Q: The target is the thioredoxin domain of Saccharomyces cerevisiae dolichyl-diphosphooligosaccharide--protein glycosyltransferase subunit 3.

Target sequence: LKLANKSPKKIIPLKDSSFENILAPPHENAYIVALFTATAPEIGCSLCLELESEYDTIVASWFDDHPDAKSSNSDTSIFFTKVNLEDPSKTIPKAFQFFQLNNVPRLFIFKPNSPSILDHSVISISTDTGSERMKQIIQAIKQ

Starting minibinder: NAAEAELRRRQREIRRRILDVIDRFGAKPEGAYINDDGQGVLRLPPAMLREIQALVDEDRELVREMQ

A: Every structure and binding outcome here is computed, not measured.

Q: Binder N1 has no steady contact, and G40 forms a backbone hydrogen bond with target V104. In which direction does N1D+G40L push binding?

A: Upward, by prediction, making this the current lead. L40 keeps that bond and nestles against target I43, C45 and V104. D1 stays unengaged, so added hydrophobic packing is the likelier cause, though neither substitution is isolated.

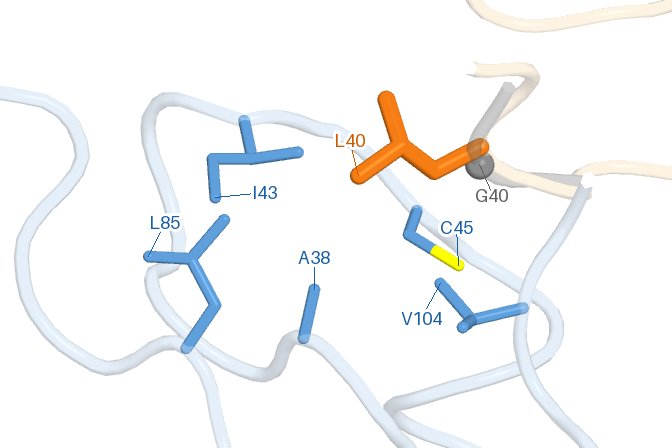
G40L near target I43, C45 and V104, with the old residue gray, the new orange and the target blue. Here and below, any dashes link polar atoms that lie close in one sampled model; a bond that most other predictions lack is treated as absent in the text.

Q: Binder A27 meets target T91 and I92, while L42 meets target F96 and N102. Is the effect of A27P+L42W positive, negative or null?

A: Null for predicted affinity, so the lead stays. W42 reaches further, to target I92, L101 and V104, but P27 loses a backbone bond to target I92, perhaps cancelling any gain.

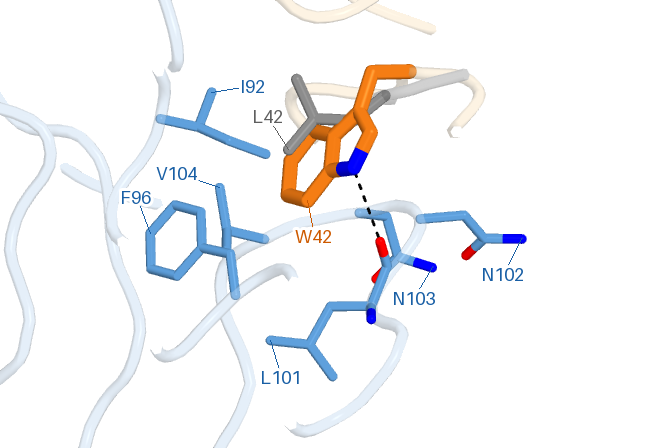
L42W among target I92, F96, L101 and V104.

Q: Binder L40 covers target I43, C45 and V104, and L42 rests on target F96. Could L40A+L42F give a tighter hold?

A: Yes, a tighter predicted hold, and a new lead. A40 packs only against target C45, while F42 spreads over target L85, I92, F96 and V104. The smaller residue may make room for the ring.

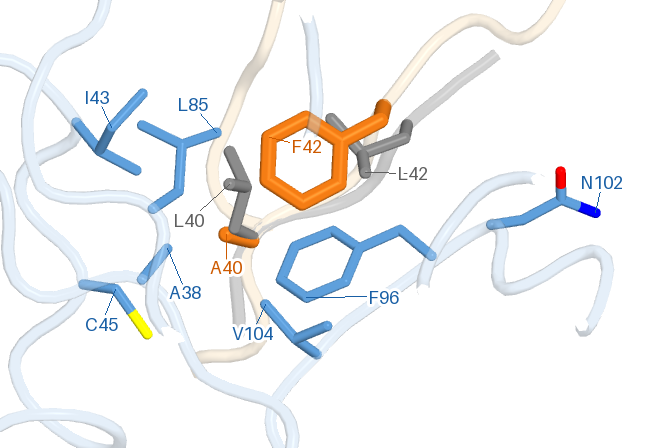
L40A+L42F beside target C45, L85, F96 and V104.

Q: Binder R16 lacks steady contacts, G38 grazes target C45 and L47, and A40 and F42 share that hydrophobic patch. What happens with R16G+G38D+A40L+F42L?

A: Predicted binding stays put, as does the lead. D38 contacts target S46 and L47. L40 regains target I43 while L42 gives up target L85 and I92, possibly an even trade.

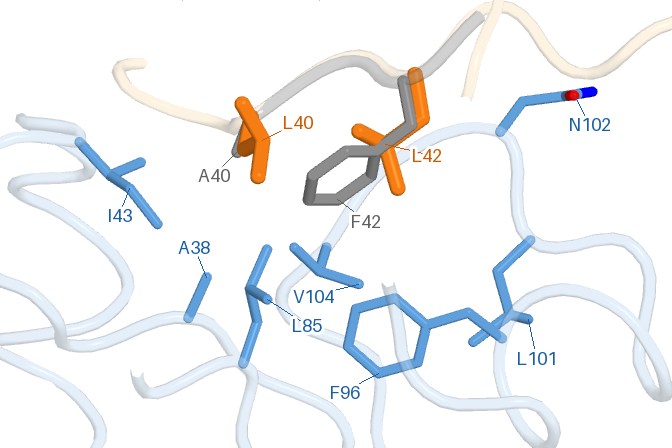
A40L+F42L near target I43, L85, F96 and V104.

Q: Binder I18 touches target F98, and D37 touches target T127. With the same leucines restored, does I18R+D37A+A40L+F42L attach better?

A: Yes, it is predicted to attach better and becomes the current lead. R18 both packs against target F98 and hydrogen-bonds to its backbone, while A37 only brushes target L47 and T127. The leucines also appear in the preceding neutral candidate, which points toward I18R, D37A or both.

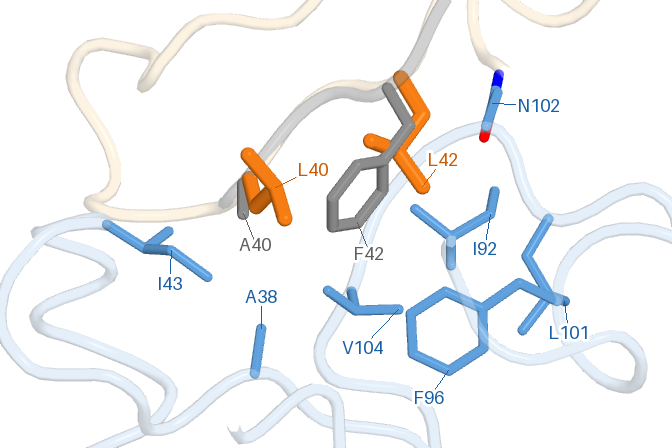
A40L+F42L with target I43, I92, F96 and V104.

Q: Binder Q39 skims the target around N103, and L40 covers target I43, C45 and V104. Can I order Q39T+L40T without worrying about losing binding?

A: No, predicted binding drops sharply. T39 contacts target N103, but T40 loses target C45, and binder R18 loses its hydrogen bond. Polar threonine may suit this hydrophobic patch poorly.

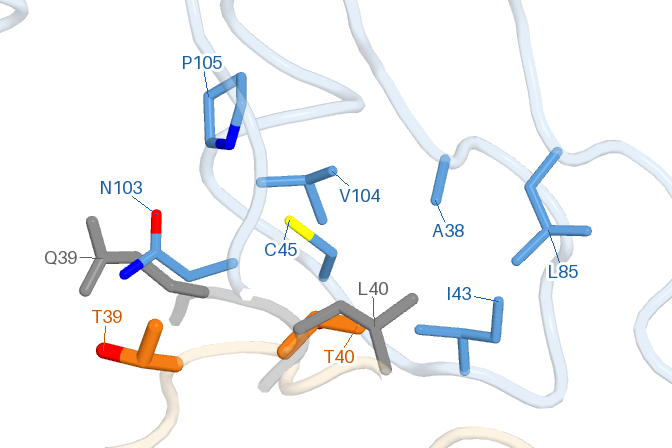
Q39T+L40T beside target I43, C45, N103 and V104.

Q: Binder R15 salt-bridges target E20 and, like R18 and L19, touches target F98. Binder P29 meets target I92. Which way does R15K+R18W+L19H+P29Y push binding?

A: Steeply downward, in the prediction. W18 keeps the backbone bond and Y29 adds target Q97. K15 keeps the salt bridge but loses target A24, F98 and I117, and H19 loses target F19, suggesting that charge alone cannot replace packing.

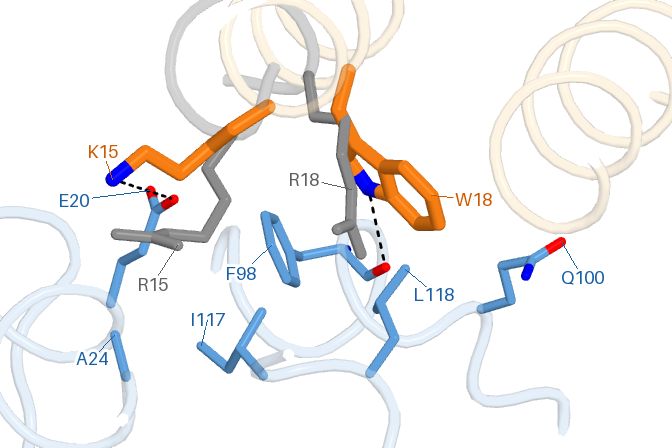
R15K+R18W near target E20, F98, I117 and L118.

Q: Binder R18 bonds to target F98, and L40 lies against target I43, C45 and V104. Is R18L+L40Y positive, negative or null?

A: Negative for computed affinity. Y40 adds target A38 and L85, yet L18 cannot make arginine's hydrogen bond. That loss may outweigh the extra packing.

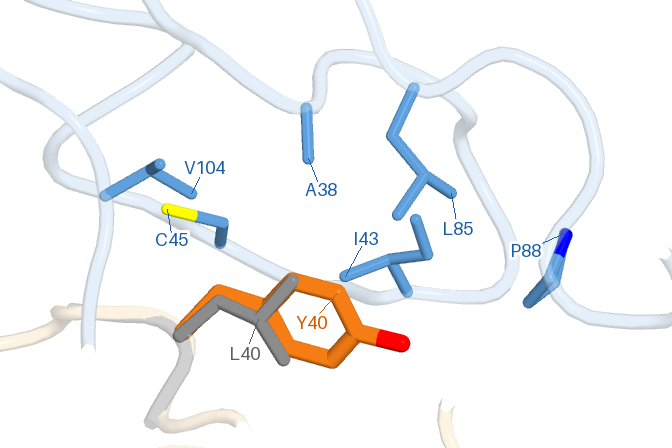
L40Y among target A38, I43, C45 and L85.

Q: Binder G26 grazes target T91, and Q39 lightly touches target N103 and its surroundings. Could G26S+Q39L tighten the hold?

A: No, the modelled hold stays similar, and neither substitution is kept. S26 remains marginal and L39 settles against target N103, so both positions seem peripheral.

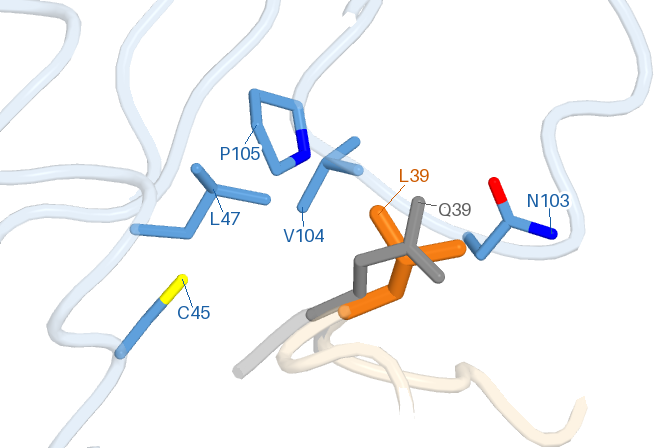
Q39L near target L47, N103 and P105.

Q: Binder R15 spans target E20, A24, F98 and I117, and R18 bonds to target F98. What happens if I introduce R15A+R18M?

A: Predicted binding decreases. A15 still touches target E20 and F98, and M18 reaches target L118. The salt bridge and hydrogen bond both vanish, which probably explains the decline.

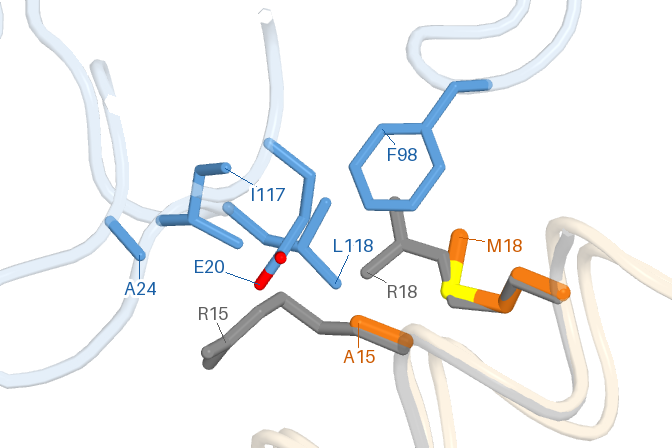
R15A+R18M beside target E20, F98 and L118.

Q: Binder Q11 and V63 contact target P115, G26 grazes target T91, and L42 rests on target F96. Does Q11K+G26E+L42Y+V63A attach better?

A: No, it is predicted to attach far less well. No reliable bound arrangement emerges, so contacts cannot identify the cause.

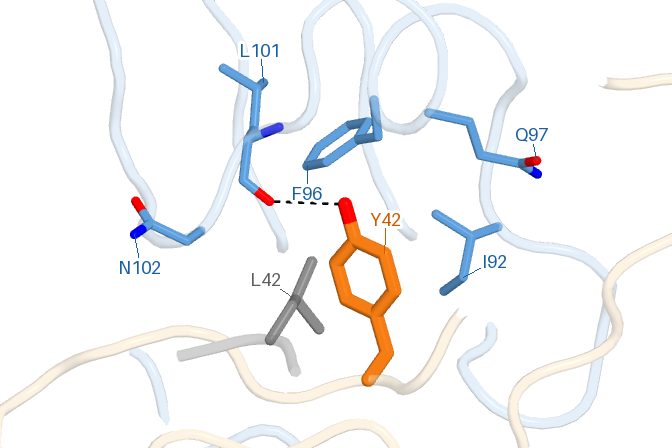
L42Y with target I92, F96 and N102.

Q: Binder R18 bonds to target F98, and A27 meets target T91 and I92. Can I order R18M+A27P without losing binding?

A: No, binding is expected to drop. P27 retains both contacts, while M18 trades the hydrogen bond for contact with target L118. That trade is the likelier cost.

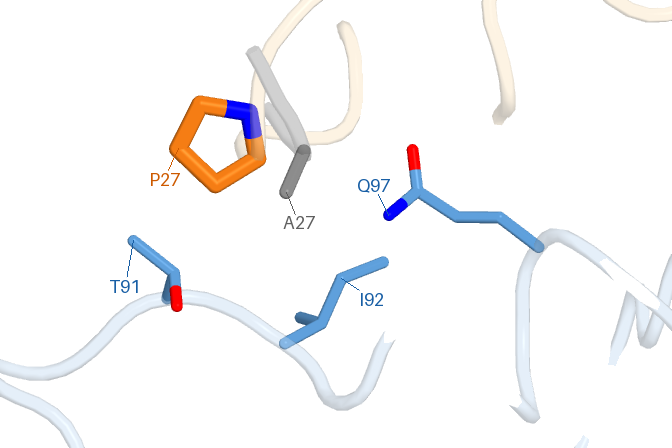
A27P beside target T91, I92 and Q97.

Q: Binder R18, A27, L40 and L42 touch target F98, T91, I43 and F96, respectively. In which direction does R18I+A27I+L40A+L42W push binding?

A: Far downward, as modelled. W42 makes broad contacts and I27 meets target I92 and Q97, but I18 lacks the hydrogen bond, and binder G38 loses its backbone bond to target S46. Extra bulk apparently cannot compensate.

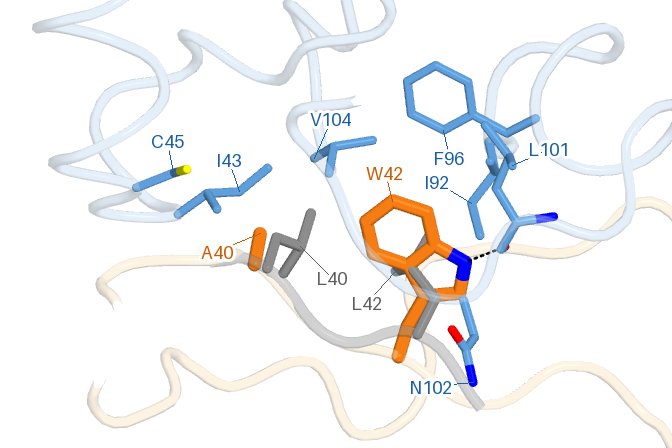
L40A+L42W among target C45, I92, F96 and V104.

Q: Binder R8 bonds to the backbone of target S114 and P115. Binder A27, L40 and I52 touch target T91, I43 and Q100, respectively. Before changing those, what does the current lead carry?

A: Relative to the start, it carries N1D+I18R+D37A+G40L.

Q: Binder Y33 and E65 have no steady contacts, whereas R18 and A27 bond to target F98 and I92. Is R18M+A27P+Y33H+E65M positive, negative or null?

A: Negative, by prediction. H33 and M65 remain unengaged, P27 keeps its contacts, and M18 again lacks the hydrogen bond, suggesting the same cause as in R18M+A27P.

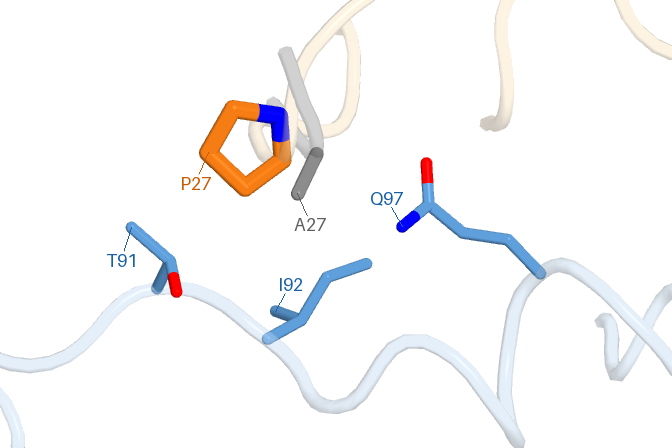
A27P near target T91, I92 and Q97.

Q: Returning to binder R8, bonded to target S114 and P115, could R8Y+A27V+L40A+I52V give a tighter hold?

A: No, a much looser predicted hold. V27 meets target I92 and Q97, and V52 keeps target Q100. However, Y8 loses the bond to target P115, A40 covers less, and binder G38 loses its backbone pairing. These losses may add up.

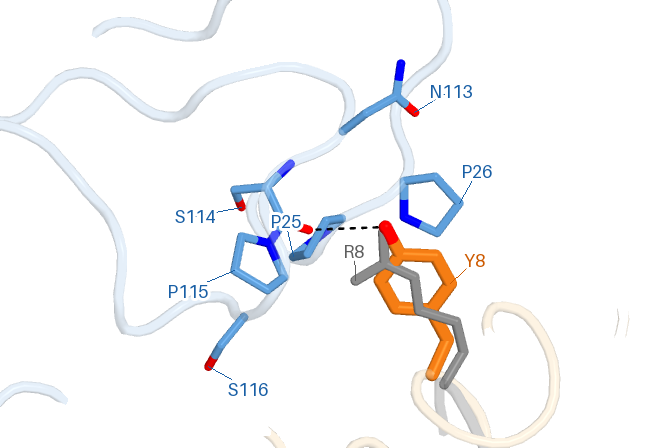
R8Y beside target P25, P26, S114 and P115.

Q: Binder Q11 bonds to target P115, I22 touches target K94, Q97 and F98, and G38 and L40 pair with the target backbone. What happens with Q11L+I22S+G38Y+L40Y?

A: Predicted binding decreases greatly. The binder's placement is too uncertain for contacts to explain why.

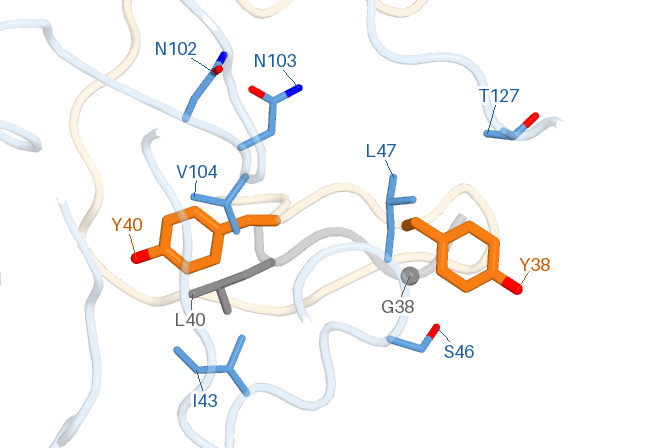
G38Y+L40Y with target I43, S46, L47 and V104.

Q: Binder R8 bonds to target S114 and P115, and R18 to target F98. After R8E+R18I, does the binder attach better?

A: No, it attaches less well in the prediction. E8 merely brushes target P26, and I18 keeps only packing against target F98. Neither side chain can donate arginine's hydrogen bonds, a plausible reason.

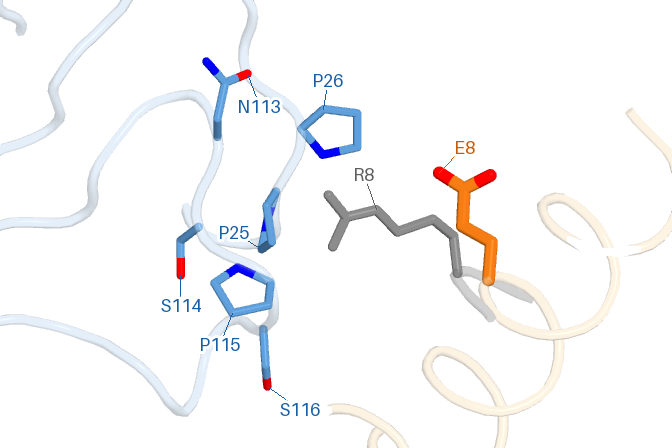
R8E near target P25, P26, S114 and P115.

Q: Binder I34 covers target I43, G44 and C45, and A37 grazes target L47 and T127. Can I safely order I34M+A37F?

A: No, computed binding falls steeply. M34 loses target I43, and F37 presses against target T127. Poorer shape matching is possible, but these modest changes hardly explain the size of the fall.

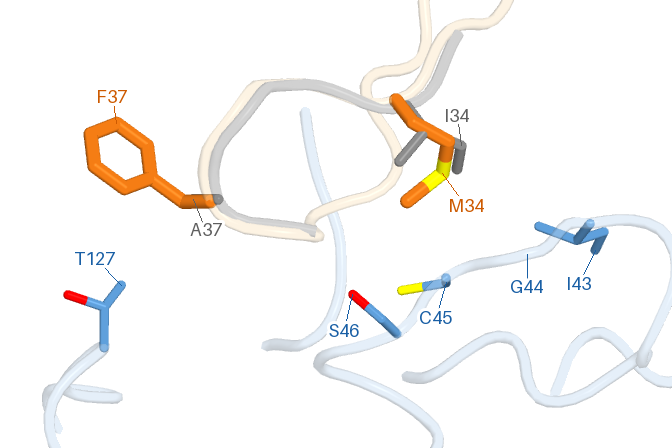
I34M+A37F beside target I43, G44, C45 and T127.

Q: Binder Q11 and R18 bond to target P115 and F98, P29 touches target I92, and L44 meets target Q97 and Q100. Which way does Q11M+R18M+P29R+L44V push binding?

A: Strongly downward, by prediction. R29 gains hydrogen bonds to target P88 and K90, but both methionines forfeit bonds and V44 withdraws from target Q97 and Q100. The losses probably dominate.

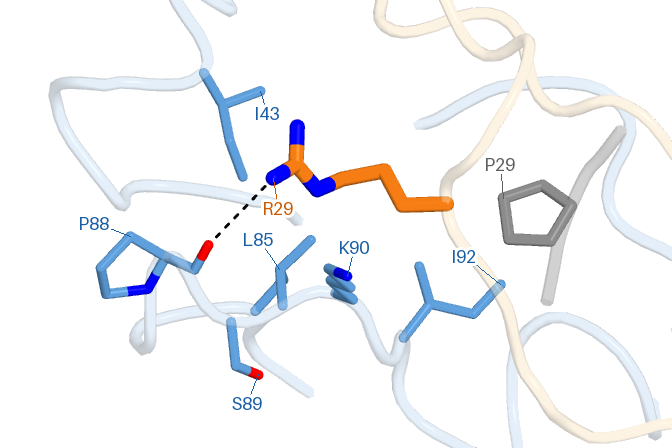
P29R near target P88, K90 and I92, with the old binder overlaid on the new pose.

Q: Which design comes out best, and what does this target want?

A: The lead carrying N1D+I18R+D37A+G40L is predicted to bind far better than the start, with a confidently modelled interface.

Final sequence: DAAEAELRRRQREIRRRRLDVIDRFGAKPEGAYINDAGQLVLRLPPAMLREIQALVDEDRELVREMQ

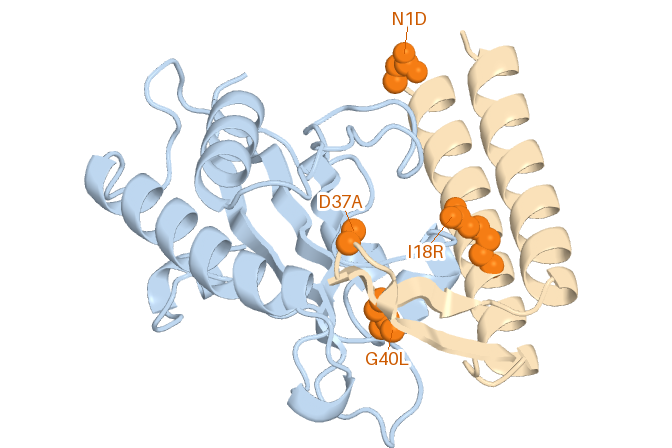
The final complex, with the target pale blue, the binder pale orange and side chains differing from the start as orange spheres.

A: The predictions favor arginines along the binder's first helix: R8 for the backbone of target S114 and P115, R15 for target E20, and R18 for target F98. Hydrophobic binder L19 and I22 also surround target F98, while binder Q11 and D23 supply polar contacts.

On the binder's strands, they favor I34, backbone pairing through G38, and hydrophobic residues at 40 and 42, either two leucines or alanine with phenylalanine. Binder L44 and the second helix cover target Q97, Q100 and L118.

They disfavor replacing those arginines, putting threonine at binder position 40, or adding bulk merely to gain contacts. Because every candidate combines substitutions, these preferences for individual positions remain inferences.